# Mutating a minibinder against a helix-turn-helix protein

The target is a helix-turn-helix protein from Pseudomonadota.

Target sequence: MVTPPHREGGQVQFIDRRVPHRSTDSRINTLLDYLQQHVPESHDFDALAQQVSMSRRTLTRHFQKSTGMSIGEWISSERIRRSQELLETTDRSVERVSEQVGFQSAITFRQAFRQKPGVSPFEWRKTFRGAVNALLHAISDRAVARRRRWLQSPSAWRVK

Starting binder: SRERAWAEIHRRTLAKRRFYRRKPHPSERDRLRLWISEQIIDILEDPDASDDELRDVRNVFRPVFLNQ

A model of the two together, with the target as the first chain:
Amino acid sequence: MVTPPHREGGQVQFIDRRVPHRSTDSRINTLLDYLQQHVPESHDFDALAQQVSMSRRTLTRHFQKSTGMSIGEWISSERIRRSQELLETTDRSVERVSEQVGFQSAITFRQAFRQKPGVSPFEWRKTFRGAVNALLHAISDRAVARRRRWLQSPSAWRVK
Amino acid sequence: SRERAWAEIHRRTLAKRRFYRRKPHPSERDRLRLWISEQIIDILEDPDASDDELRDVRNVFRPVFLNQ
Repeated sequence: MVTPPHREGGQVQFIDRRVPHRSTDSRINTLLDYLQQHVPESHDFDALAQQVSMSRRTLTRHFQKSTGMSIGEWISSERIRRSQELLETTDRSVERVSEQVGFQSAITFRQAFRQKPGVSPFEWRKTFRGAVNALLHAISDRAVARRRRWLQSPSAWRVK
Repeated sequence: SRERAWAEIHRRTLAKRRFYRRKPHPSERDRLRLWISEQIIDILEDPDASDDELRDVRNVFRPVFLNQ
């Protein structure tokens, strides 16, 4: 999961001190907030640069510096993260999930998903649900075992 | 070696619980992970936890927290 940089309005400090600045860092943070709200949409990177008053080259450089990845990589990574949530919490098909998070095709989605987290979307859903179901059974068994121990206490004292 | 593996899972899960508890606008996925972390901690801190329960903890920890 990629978390946007922290925002603290009205504070101006040295750039290397992890305090948001009104200059370049502030504009990259504004773009990240925008992208977070528009992840499924198609993006024109020249338009994004204009939106934050940067050239395309300046945006590319500062985005990489601030986030450690390209804008395209960031968007793809965020789409994958959101697809994992849908795979975990809904029964939507892989194709529907791909469309919902903004991939142009299910083929592209499967390729990106297989690079990271490294398994197919179908395998992700299956493994995640299997593991969670095993945990749910353990919780249920604990409740039964705890109730059984409690009931057996009366049995023990009755022998007397 | 096995005791180190459980202690490491415990330490990491405590950190995950703290992270998710402090998250200001948790998604449905975040809420699920908080709940899972709480169940793992409950099992790991129970001196009566069975070997099967401990195995289930190990099997859920990786796909939930390490394959993100």

All structures and binding outcomes here are computed predictions, not laboratory measurements.

1. The first round changes binder lysine 23 to leucine and aspartate 42 to glutamate. Predicted recognition of the target matches that of the reference, the best design so far and initially the starting binder. Loop residue 23 goes from no steady contact to grazing target Arg18, while the longer acid in helix 2 exchanges a salt bridge with target Arg142 for one with Arg146. The pose shifts, and neither mutation is kept.

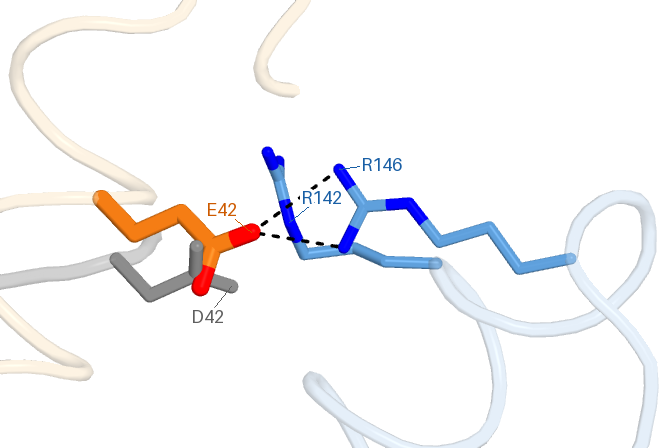
Aspartate 42 to glutamate near target Arg142 and Arg146, with the old side chain gray, the new one orange and target residues blue. The close-ups each come from a single predicted structure, whose polar contacts are dashed; the discussion ignores those that don't recur across predictions.

2. Should the binder carry lysine 16 to glutamate, its predicted affinity rises. In helix 1, the lysine has no steady partner, whereas the glutamate forms a salt bridge with target Arg18. Either the new pairing or the removal of a positive charge near the arginine could explain the gain. This variant becomes the reference.

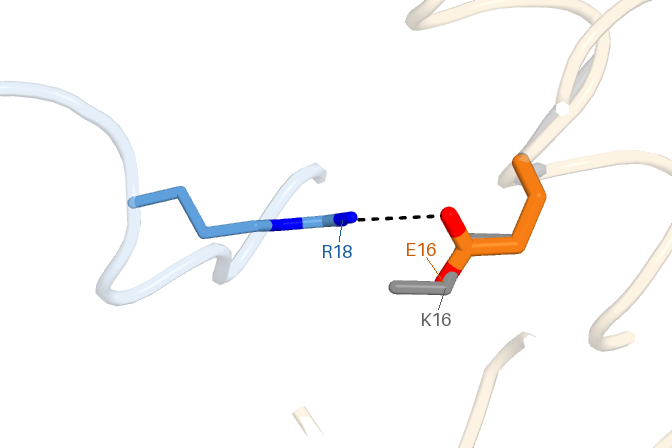
Lysine 16 to glutamate near target Arg18, with the old binder laid onto the new pose.

3. The proline 63 to valine variant is expected to bind far more strongly than the reference. Proline packs against target Thr127; valine keeps that contact and adds Ala131. Valine also restores a backbone hydrogen-bond donor to helix 3, so better packing and a more regular helix may both contribute. Elsewhere, binder Glu28 settles against target Thr89. The mutation is carried forward.

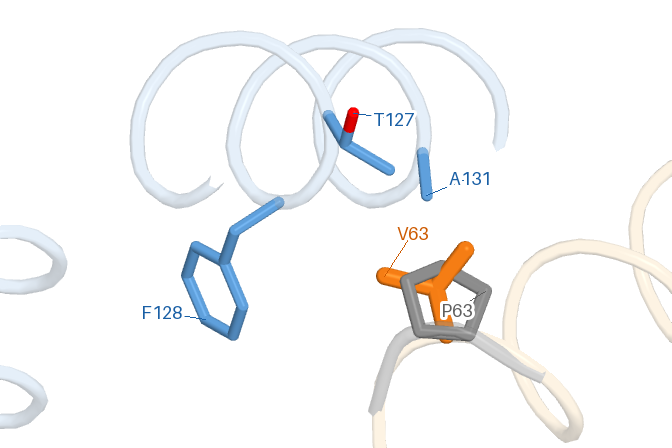
Proline 63 to valine near target Thr127, Phe128 and Ala131.

4. The predicted effect of glutamate 28 to valine on binding is neutral. Both side chains rest against target Thr89 from helix 2, suggesting that this contact needs no charge. The reference is unchanged.

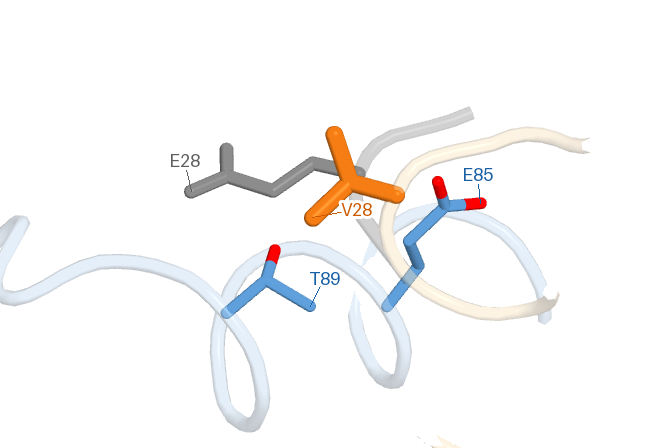
Glutamate 28 to valine near target Glu85 and Thr89.

5. Carrying isoleucine 36 to glutamate and aspartate 42 to leucine, the modelled complex appears far less stable than the reference. In the reference's helix 2, Ile36 lightly touches target Val132 and Leu135, while Asp42 pairs with target Arg142 and Arg146. The variant has no reliable pose, so its contacts cannot be read. A charge beside a hydrophobic surface and the loss of salt bridges are both plausible costs, but this round cannot separate them. Both mutations are dropped.

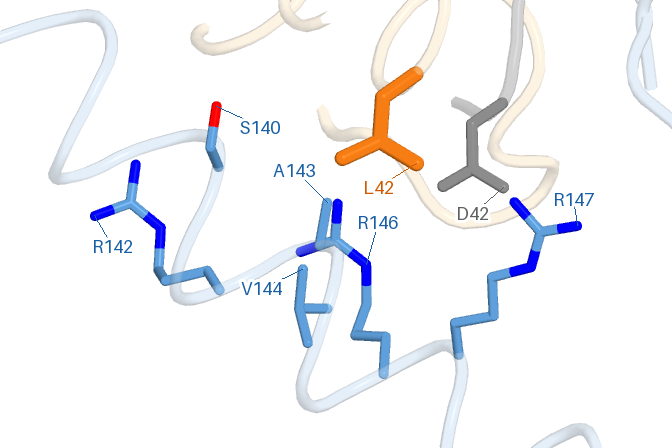
Aspartate 42 to leucine near target Arg142 and Arg146.

6. In the variant with glutamine 39 to glycine and glutamine 68 to methionine, predicted recognition is intact. In helix 2, Gln39 packs against target Leu135 and Ile139, which glycine only skims. The terminal residue 68, previously without a steady partner, brushes target Arg17. The pose shifts, bringing binder Ile40 onto target Leu135 and binder Ile43 onto target Ala138, which may offset the lost packing. Neither mutation is kept.

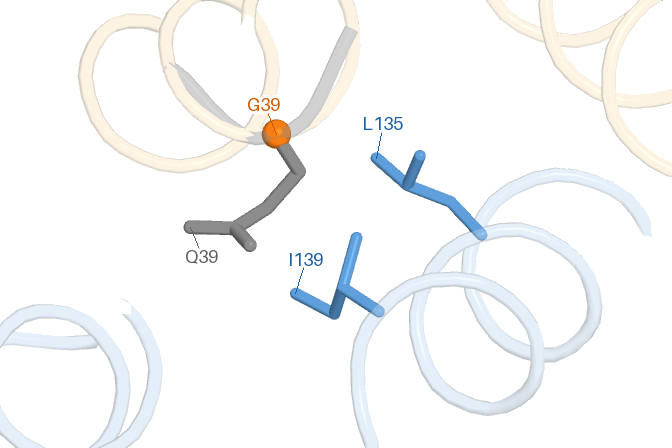
Glutamine 39 to glycine near target Leu135 and Ile139, with the old binder laid onto the new pose.

7. Should the binder carry serine 27 to asparagine, its computed affinity holds steady. This loop residue goes from slight contact with target Glu85 to a hydrogen bond with it. The bond may merely replace one made with water, and the serine stays.

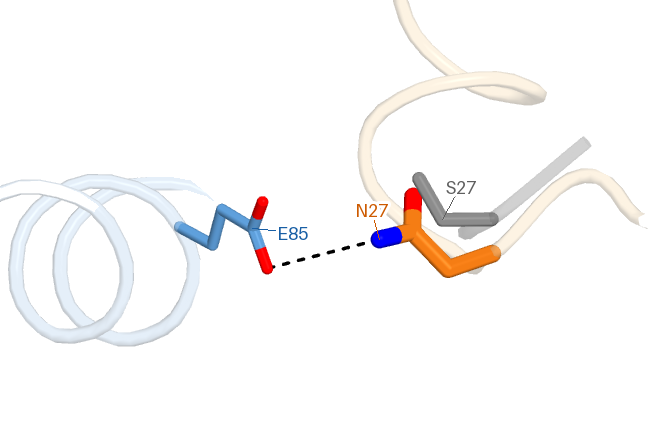
Serine 27 to asparagine near target Glu85.

8. The leucine 32 to tyrosine variant is expected to bind more weakly than the reference. From helix 2, leucine packs against target Phe128, and tyrosine reaches Val132 as well, while binder Glu28 loses its contact with target Thr89. The bulkier ring with its polar hydroxyl may suit this hydrophobic patch poorly despite touching more of it. Leucine is retained.

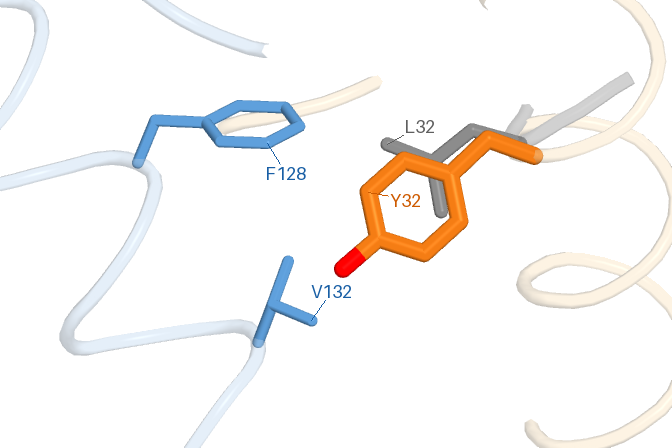
Leucine 32 to tyrosine near target Phe128 and Val132.

9. The predicted effect of arginine 29 to glutamine on binding is detrimental. Both residues pack against target Glu85 from helix 2, but the salt bridge with target Glu88 becomes a neutral hydrogen bond. That loss seems to outweigh any relief from removing a positive charge near target Arg81. Arginine stays.

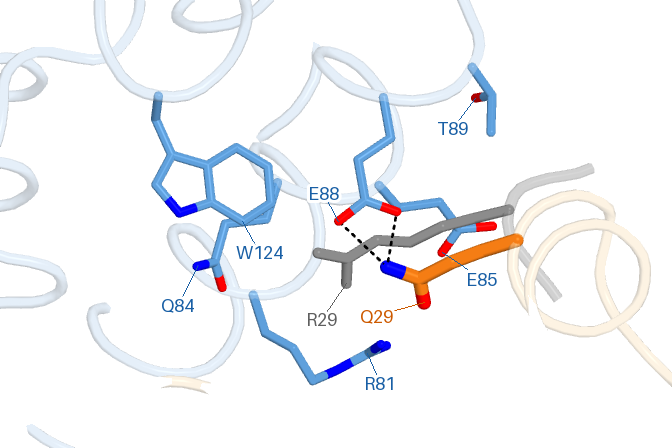
Arginine 29 to glutamine near target Arg81, Glu85 and Glu88.

10. Carrying asparagine 67 to glutamine, the modelled complex appears as stable as the reference. Either amide, in the binder's C-terminal loop, makes only glancing contact with target Trp124, so the extra length apparently adds little. The mutation is not adopted.

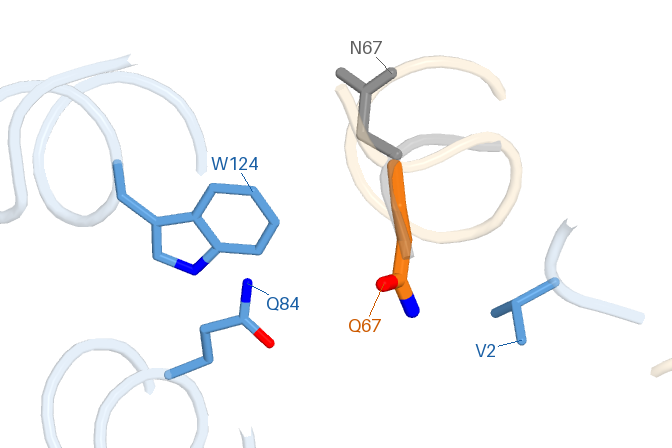
Asparagine 67 to glutamine near target Gln84 and Trp124.

11. In the variant with phenylalanine 19 to histidine and glutamate 28 to alanine, predicted recognition is preserved. In helix 1, Phe19 lies against target Arg18, whereas histidine finds no steady partner. Alanine at position 28 still touches target Thr89, as glutamate and valine do. The reference stands.

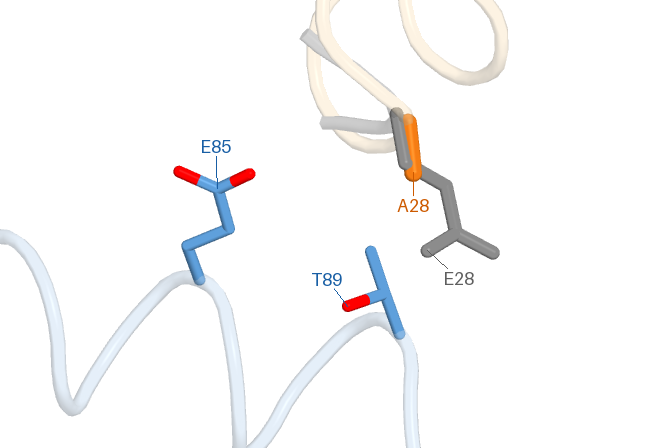
Glutamate 28 to alanine near target Glu85 and Thr89.

12. Should the binder carry isoleucine 40 to leucine and aspartate 56 to threonine, its predicted affinity rises. In helix 2, Ile40 has no steady contact, but leucine, branching farther from the backbone, packs against target Leu135. In helix 3, Asp56 only grazes target Ala134 and Ala138, while threonine sits against Ala134. Both changes plausibly suit this nonpolar surface, though neither can be credited alone. The double mutant becomes the reference.

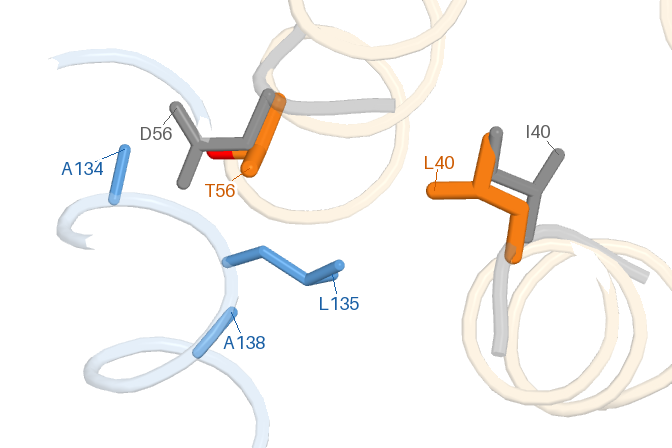
Isoleucine 40 to leucine and aspartate 56 to threonine near target Ala134, Leu135 and Ala138.

13. The variant with phenylalanine 19 to histidine alone is expected to bind on par with the reference. The ring's contact with target Arg18 disappears, along with the bonds that binder Glu16 and Tyr20 make to that arginine. This cluster on helix 1 therefore seems dispensable. The mutation is not kept.

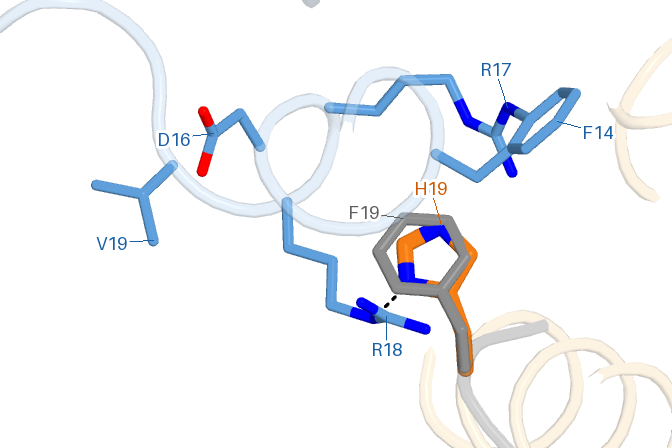
Phenylalanine 19 to histidine near target Asp16, Arg18 and Val19.

14. The predicted effect of tyrosine 20 to phenylalanine on binding is neutral. Removing the hydroxyl from this helix 1 residue removes its hydrogen bond to target Arg18 and leaves no steady contact, again suggesting that the arginine contributes little. Tyrosine remains.

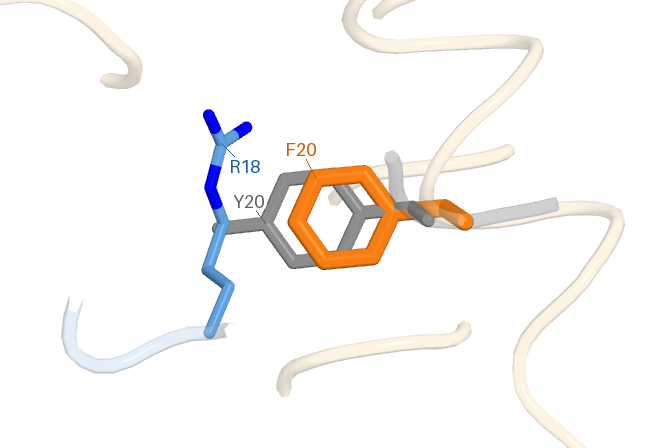
Tyrosine 20 to phenylalanine near target Arg18.

15. Carrying glutamate 16 to isoleucine, the modelled complex appears as stable as the reference. The salt bridge with target Arg18 gives way to packing against target Phe14, and binder Phe19 moves from target Arg18 to Ile15. The new packing may compensate, or the gain in round 2 may come mainly from losing the lysine. Glutamate stays.

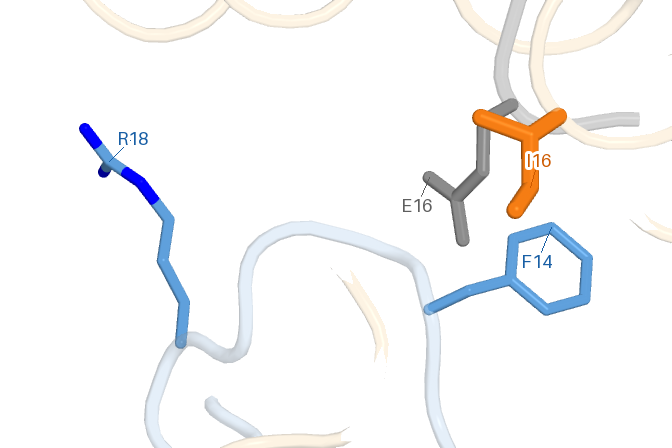
Glutamate 16 to isoleucine near target Phe14 and Arg18.

16. In the variant with leucine 32 to valine and glutamate 53 to methionine, predicted recognition is intact. The shorter valine only brushes target Phe128. In helix 3, methionine gives up the glutamate's salt bridge with target Arg142 but packs against that residue and Asp141. The pose shifts, and a new salt bridge between binder Asp48 and target Arg149 may make up for the losses. Neither mutation is kept.

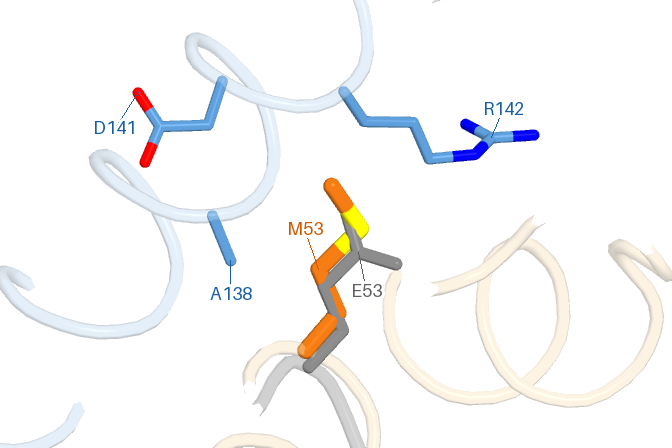
Glutamate 53 to methionine near target Ala138, Asp141 and Arg142.

The best design is that of round 12, which carries lysine 16 to glutamate, isoleucine 40 to leucine, aspartate 56 to threonine and proline 63 to valine. It is predicted to bind far better than the starting binder.

Final binder: SRERAWAEIHRRTLAERRFYRRKPHPSERDRLRLWISEQLIDILEDPDASDDELRTVRNVFRVVFLNQ

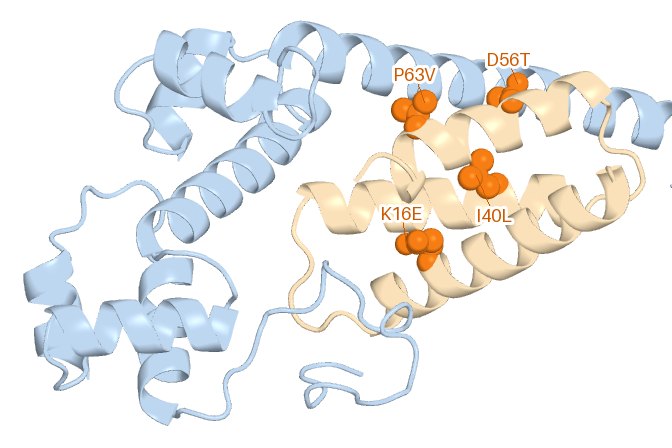
The final complex, with the target pale blue, the binder pale orange and side chains that differ from the start as orange spheres.

The predictions favor a binder whose helices 2 and 3 cover the target's largely nonpolar surface from Thr127 to Ile139. Binder Leu32, Trp35, Ile36, Leu40, Val60 and Val64 supply hydrophobic packing there, with compact Thr56 and Val63 against the target's alanines. Valine in place of proline at position 63 gives the largest single predicted gain.

Complementary charges flank this surface. Binder Arg29 and Arg33 pair with target Glu88, while binder Asp42, Asp46 and Glu53 meet target Arg142, with Asp42 also reaching Arg146. Binder positions 19, 20, 27, 28 and 67 tolerate the substitutions tried, and position 16 accepts glutamate or isoleucine.

The predictions disfavor lysine at binder position 16, glutamine at 29, tyrosine at 32 and, most sharply, the combination of glutamate at 36 with leucine at 42.